# Designing a minibinder for a ChsH2 zinc ribbon domain

The target is a ChsH2 rubredoxin-like zinc ribbon domain-containing protein from Patulibacter, possibly just one domain of it.

Target sequence: MSTPLRIPICDRCALALWPPRTLCPRCGGGAWREGDGSRGRAEQTTDLTGDGAPRLATVRLDAGPVVIARAPGVAAGDRVTLSLDAGALQADPDPGSHDRG

Starting binder sequence: MKKFKNMTKEELIKEMEKEFKELMKEASPKQKKQLKALYRMFKRAIEETEYDGYGIERSKDKITLALGYLEEEGEGEEPQEIFIPIAEIELEQ

Computed backbone of the complex, before any changes:
């Protein structure tokens, strides 16, 4: 079962990042709040070799970070919803964002 | 697996490019295309995010590619190296 991506945001300097860290790499703070990481835009895609290998995409999250996710059905430029499925990131295309193609 | 804590991002990317070129020497044309695309994705991730490094593991039948970062445990403690597998490419036998 997948869940929408939630990302840590440093309470001290507001840096959002993925993957989570114990200490903020920008300011050294150890306090984090949970932010919404479930929205982003795919930038690059590539298909991997091998049977059943997933498409990958780089995704710029609205919150700031770039992540790499499994991205079936995603084209470069798509708005996507990010989820975490058994420790792996997945991006699915948003229905409304496809209006522009 | 390489990790370049004291390298600039530019130096890290240059070293990664060198290693990807070595992988491509024995790769099929299809695998070369995929390695080039993965290189561009990894470069973007290192340039734009908090990843500090990369890892490449090569066996007889596959290449595993990972992105990495240093997990700091606290002030004065030795950082832990964390690698997240991103892609696996089968080598044809």
């Amino acid at each position: 079962m997948s869940t929408p991506l939630r990302i840590p945001i440093c309470d001290r300097c507001a840096l959002a990042l993925w993957p989570p860290r114990t200490l903020c790499p920008r300011c050294g703070g150890g306090a984090w709040r949970e932010g919404d990481g479930s929205r982003g835009r795919a930038e690059q895609t590539t298909d991997l070799t091998g049977d059943g290998a997933p498409r990958l995409a780089t995704v710029r999250l609205d919150a700031g970070p770039v992540v790499i996710a499994r991205a079936p059905g995603v084209a470069a430029g798509d708005r996507v919803t990010l989820s975490l499925d058994a420790g792996a990131l997945q991006a699915d295309p948003d229905p409304g964002s496809h209006d522009r193609g | 697996m390489k990790k370049f804590k004291n390298m600039t991002k530019e130096e890290l990317i240059k070293e990664m490019e060198k290693e990807f070129k070595e992988l491509m020497k024995e790769a099929s044309p299809k695998q070369k295309k995929q390695l080039k695309a993965l290189y561009r994705m990894f470069k973007r991730a290192i340039e734009e995010t908090e990843y500090d490094g990369y890892g490449i593991e090569r066996s007889k039948d596959k290449i595993t590619l990972a992105l990495g970062y240093l997990e700091e445990e606290g002030e004065g403690e030795e950082p832990q190296e964390i690698f997240i597998p991103i892609a696996e490419i089968e080598l044809e036998q």

The site on the target combines a strand surface (Glu43 to Thr46, Leu56 to Thr58, Arg60 and Pro65 to Ile68) with loops at Leu17 to Leu23 and Asp47 to Thr49. The 93-residue binder meets it with its second helix, its strands and their neighboring loops.

All structures and binding effects described here are predicted, not measured. Each mutant is made from the best design so far and compared with it, and every substitution is in the binder.

1. What do leucines in place of Phe42 and Arg44, both in the second helix, do? Predicted affinity is about the same, and the starting design stays. Leu42 has less contact with target Ile68 than the ring did. Leu44 gives up a salt bridge to target Glu43, but escapes the like charge of target Arg60 and rests against target Thr58 and Val66. The gains and losses may cancel.

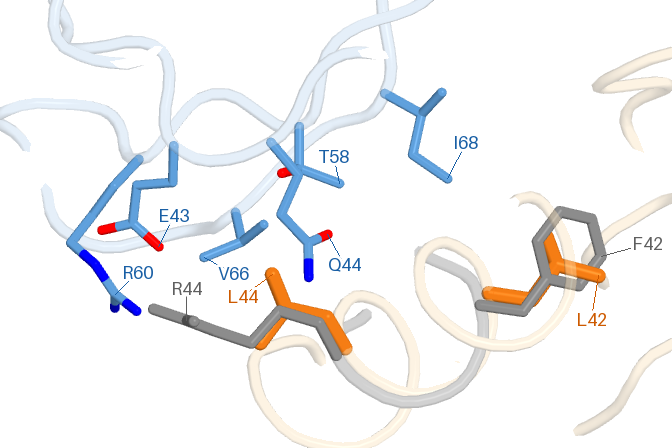
Leucines replace Phe42 and Arg44 near target Glu43, Arg60, Val66 and Ile68, with old side chains gray, new ones orange and target residues blue. The close-ups each come from a single predicted structure, whose polar contacts are dashed; the description keeps to bonds found in a majority of the models.

2. How does glutamine in place of Glu50, in a loop, fare? The predicted effect is positive, and this becomes the best design so far. The backbone hydrogen bond to target Arg21 remains, while the residue leaves target Pro25, lies against target Trp18 and hydrogen-bonds to the backbone of target Val66. An amide can donate hydrogen bonds as a carboxylate cannot, which probably suits the backbone here.

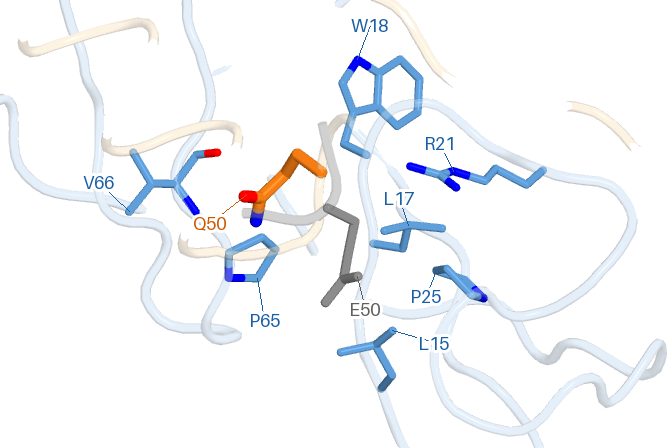
Glutamine replaces Glu50, with target Trp18, Arg21, Pro25 and Val66.

3. What about valine in place of Met41 in the second helix, with tyrosine in place of Ile89 in the third strand? This mutant is expected to be a weaker binder and is dropped. Methionine stretches across target Gln44 to Thr46 and Leu56 to Thr58, whereas valine reaches only target Leu56 and Ile68. Position 89 has little contact either way, so the shorter side chain at 41 is the likelier cause.

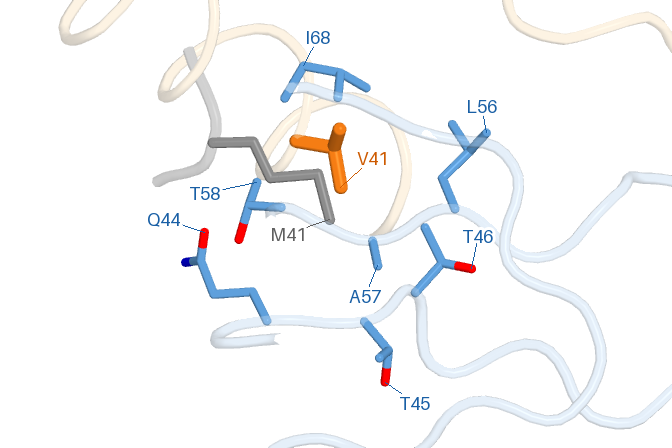
Valine replaces Met41, with target Gln44 to Thr46, Leu56 to Thr58 and Ile68.

4. What follows from serine in place of Glu71 in the second strand and threonine in place of Ile89? Predicted affinity is lower, so neither is kept. Glu71 lies against target Thr22 and hydrogen-bonds to its side chain and backbone, but serine makes no lasting contact. New hydrogen bonds from binder Thr89 and Gln34 to target Thr49 apparently do not compensate.

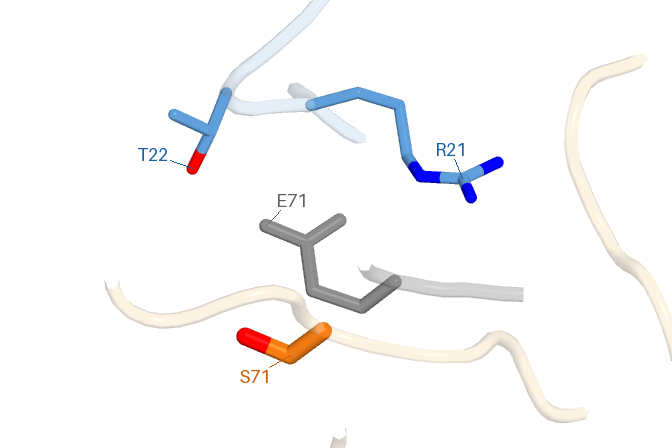
Serine replaces Glu71, with target Arg21 and Thr22.

5. How does the binder take valine in place of loop residue Thr49 and leucine in place of Ile84 in the third strand? The pair is predicted to be harmful and is set aside. Position 49 loses its backbone hydrogen bond to target Arg21, while either residue at 84 only grazes target Pro19. Valine lacks threonine's hydroxyl and may shift the loop, though the substitutions are not tested separately.

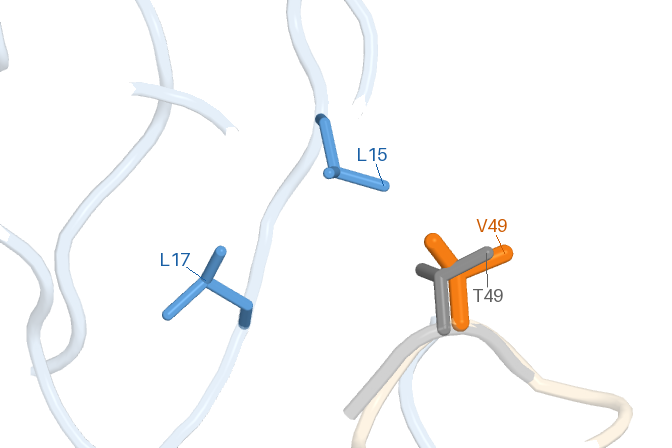
Valine replaces binder Thr49, with target Leu15 and Leu17.

6. What comes of leucine in place of Ala45 in the second helix and glutamine in place of loop residue Glu72? Predicted affinity is higher, and both are carried forward. Alanine hardly reaches target Ile68, but leucine covers target Val66, Val67 and Ile68. Gln72 settles against target Leu23, binder Met41 gains target Ile68, and binder Gln50 bonds to the backbone of target Trp18. Burying more nonpolar surface plausibly helps, but the credit belongs to the pair.

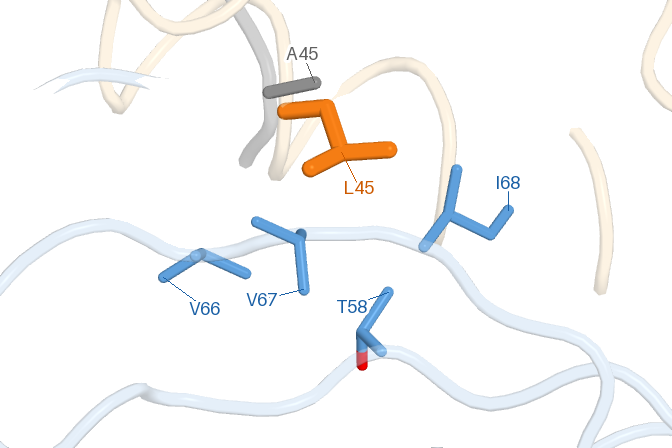
Leucine replaces Ala45, with target Thr58, Val66, Val67 and Ile68.

7. What happens with alanine in place of Leu45 and arginine in place of loop residue Tyr51? The predicted effect is strongly negative, and the mutant is discarded. Alanine abandons target Val66 to Ile68, and arginine only skims target Pro19, where the aromatic ring rested. Either loss of packing could contribute.

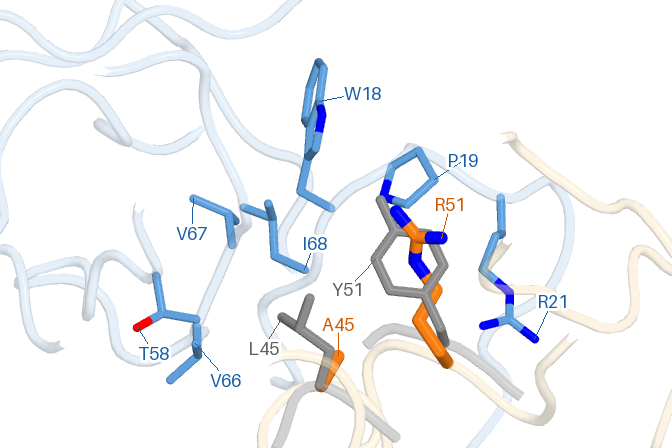
Alanine and arginine replace Leu45 and Tyr51, with target Trp18, Pro19 and Val66 to Ile68.

8. What does methionine in place of Glu90, in the third strand, do? It is predicted to be harmless but no help, and is not adopted. Glutamate only brushes target Thr49 and methionine finds no stable partner, so little seems to be at stake.

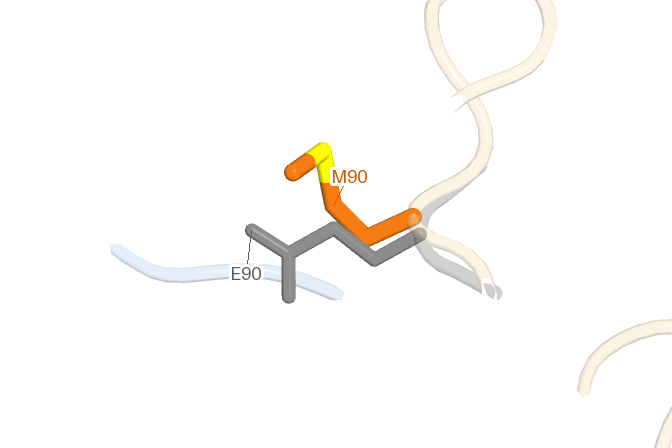
Methionine replaces Glu90, with no target residue close enough to draw.

9. And proline in place of Glu75, in a loop? Predicted affinity is essentially unchanged, and the best design so far stands. Both residues make only glancing contact with target Leu23, and the loop evidently accommodates proline's restricted backbone.

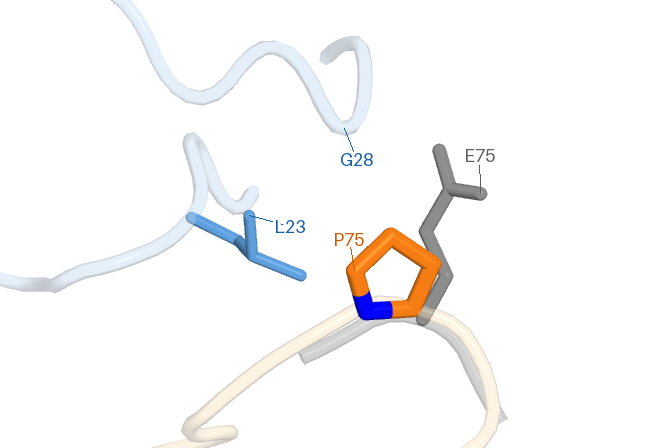
Proline replaces Glu75, with target Leu23 and Gly28.

10. What is the effect of alanine in place of Leu70, in the second strand? The mutant is expected to be a much weaker binder and is dropped. Leucine scarcely meets target Arg21, and alanine even gains a backbone hydrogen bond to it. However, binder Met41, Leu45 and Glu48 lose contact with target Ile68, Val67 and Val66, respectively. Leu70 may therefore support the binder's own structure and position its helix.

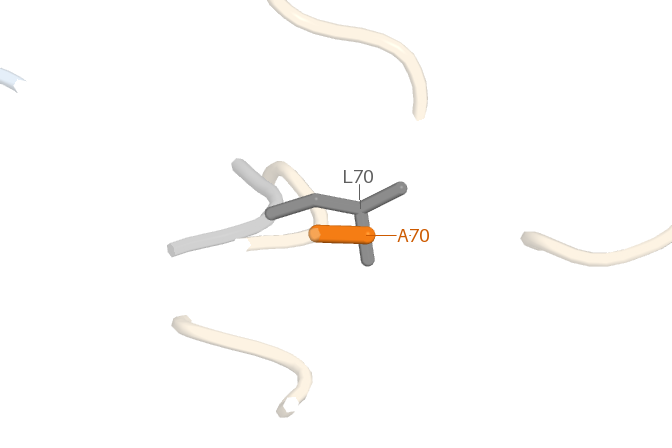
Alanine replaces Leu70, with no target residue close enough to draw.

11. How do glutamate in place of Asp52, in the first strand, and tyrosine in place of Gln72 fare? Their predicted effect is negative, and neither stays. Glu52 keeps the charge but loses the salt bridge to target Arg21, suggesting that length matters. Tyr72 fits less closely against target Leu23. Binder positions 49 and 50 gain some packing, but the helix loses contacts along target Val66 to Ile68.

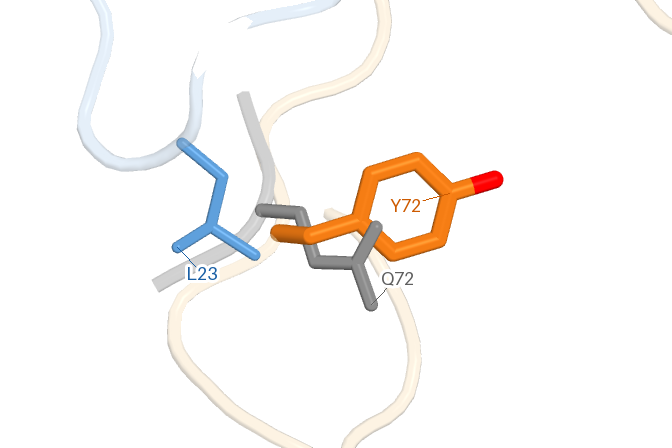
Tyrosine replaces Gln72, with target Leu23.

12. What if glutamate returns in place of Gln50? Predicted affinity is lower, so glutamine remains. The residue swings from target Pro65 toward target Leu15 and Pro25, losing its hydrogen bond to the backbone of target Trp18. The salt bridge from binder Asp52 to target Arg21 also goes. This agrees with mutant 2 and supports a preference for the neutral amide.

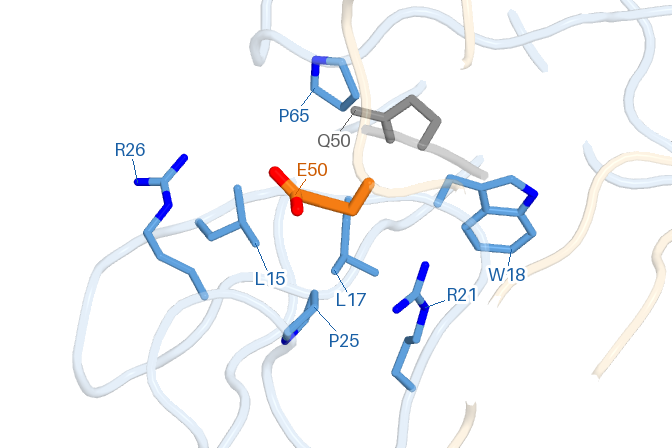
Glutamate replaces Gln50, with target Leu15, Trp18, Arg21, Pro25 and Pro65.

13. What does isoleucine in place of Glu71 bring? The predicted effect is neutral, and Glu71 is retained. Isoleucine forfeits the hydrogen bonds to target Thr22 but still lies against it and target Arg21, while the backbone of binder Gln72 picks up a bond to target Thr22. Taken with the serine in mutant 4, this suggests that covering the loop matters more than charge.

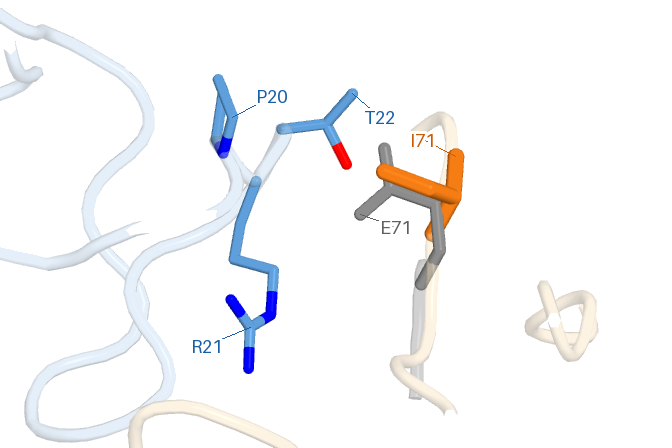
Isoleucine replaces Glu71, with target Pro20, Arg21 and Thr22.

14. What about isoleucine in place of Leu45, with tyrosine in place of Ala87 in the third strand? Predicted affinity is far lower, and both are dropped. Ile45 still covers target Val66 to Ile68, and Tyr87 keeps target Leu48 while adding a hydrogen bond to the backbone of target Thr49. Binder Met41 loses target Ile68, and binder Gln50 its bond to target Trp18. Branching near the helix backbone or crowding by tyrosine could be responsible, but the contacts do not explain so large a fall.

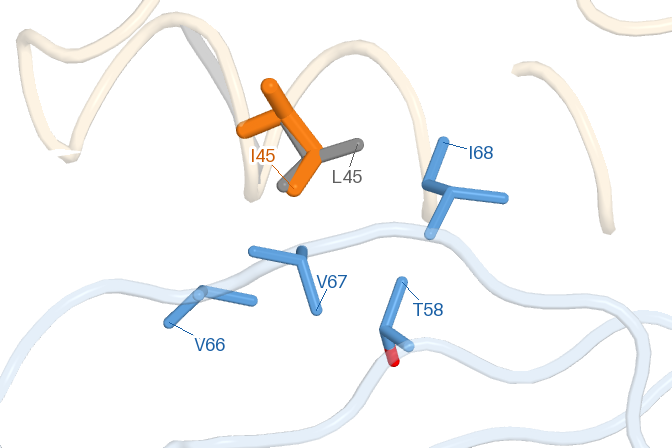
Isoleucine replaces Leu45, with target Thr58, Val66, Val67 and Ile68.

15. What results from glutamates in place of both Gln50 and Gln72? The combination is predicted to be very harmful and is not kept. Glu50 again loses the bond to target Trp18, this time forming a salt bridge with target Arg26, while Glu72 still contacts target Leu23. The fall exceeds that of mutant 12, hinting that charge at 72, among several acidic binder residues, adds a cost.

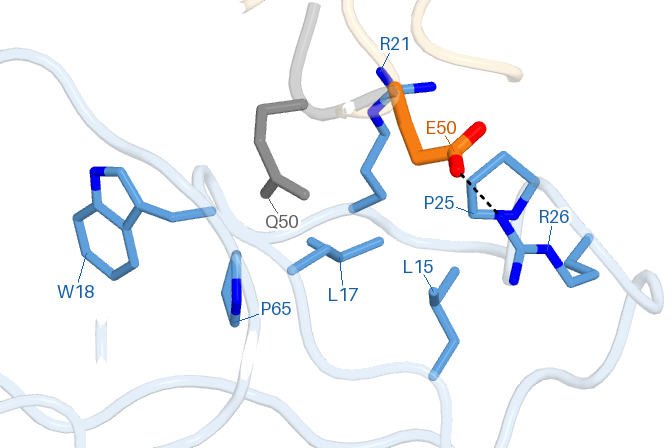
Glutamate replaces Gln50, with target Leu15, Trp18, Arg21, Pro25 and Arg26.

16. How do arginines in place of Gln50 and loop residue Glu73 perform? A much weaker binder is expected, and the best design so far is unchanged. Arg50 keeps target Pro65 and the backbone bond to target Arg21, but not the bond to target Trp18. Arg73 loses a faint contact with target Thr22, and binder Glu71 slips off target Arg21. Added positive charge may be unwelcome near that arginine.

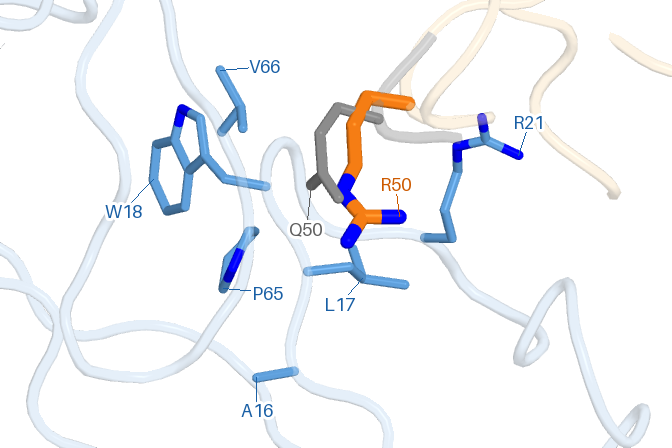
Arginine replaces Gln50, with target Trp18, Arg21, Pro65 and Val66.

17. What do threonine in place of Leu70 and glutamine in place of Glu75 do? The predicted effect is negative, so both are left behind. Neither position has much target contact before or after. Binder Glu90 gains contacts at target Thr49 and Gly50, but the same helix contacts vanish as with alanine at 70. Since 75 tolerates proline, losing leucine's bulk is the more probable cause.

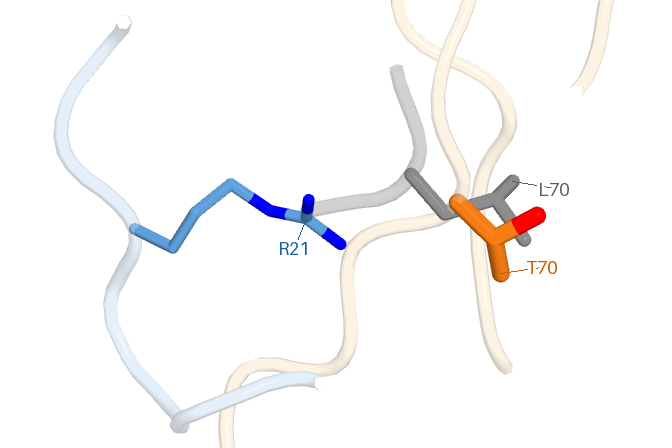
Threonine replaces Leu70, with target Arg21.

18. What happens with serine in place of the binder's Thr49 and glutamate in place of Ile84? The pair is predicted to be helpful and is carried forward. Position 49 only grazes target Arg21 with either residue, and 84 makes no persistent contact, so the contacts leave the gain unexplained.

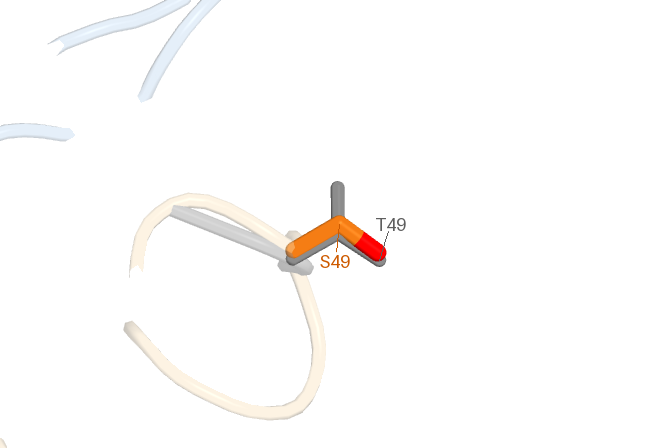
Serine replaces binder Thr49, with no target residue close enough to draw.

Mutant 18 is the best design overall, carrying Leu45, Ser49, Gln50, Gln72 and Glu84. Its predicted affinity is far higher than that of the starting design, and its interface is modelled with confidence.

Final binder sequence: MKKFKNMTKEELIKEMEKEFKELMKEASPKQKKQLKALYRMFKRLIEESQYDGYGIERSKDKITLALGYLEQEGEGEEPQEIFEPIAEIELEQ

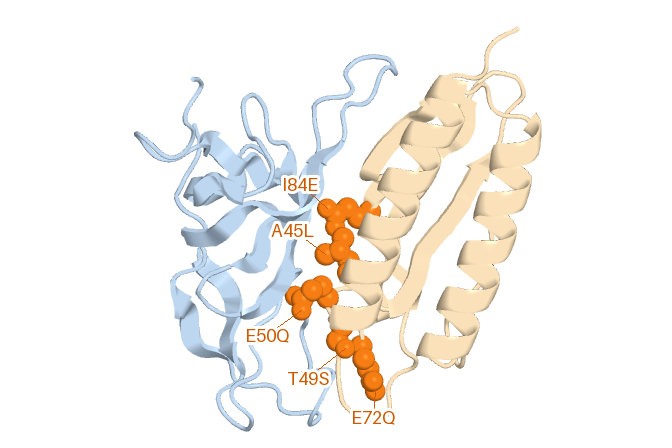
The final complex, with the target pale blue, the binder pale orange and side chains that differ from the start as orange spheres.

On the target's strands, the predictions favor a helix with long nonpolar side chains: binder Met41 across target Gln44 to Thr46 and Leu56 to Thr58, and binder Leu45 over target Val66 to Ile68. Around these, binder Arg44 and Glu48 pair with target Glu43 and Arg60, though Arg44 appears replaceable. Binder Gln34 and Leu38 cover target Leu48.

At the target's Trp18 to Leu23 loop, the clearest predicted preference is a neutral amide at binder position 50, able to bond to the target backbone. With less certainty, the predictions favor an aromatic ring at 51 on target Pro19, aspartate at 52 for target Arg21, a side chain at 71 large enough to cover target Thr22, and glutamine at 72 beside target Leu23. Behind the interface they favor keeping Leu70, and they support Ser49 and Glu84 only as a pair.

The predictions argue against glutamate at binder position 50 and smaller residues at 70. From paired substitutions, they also caution against shortening 41, 45 or 71, adding positive charge near target Arg21, and combining Ile45 with Tyr87. The substitutions tried alone at peripheral positions 75 and 90 offer no predicted gain.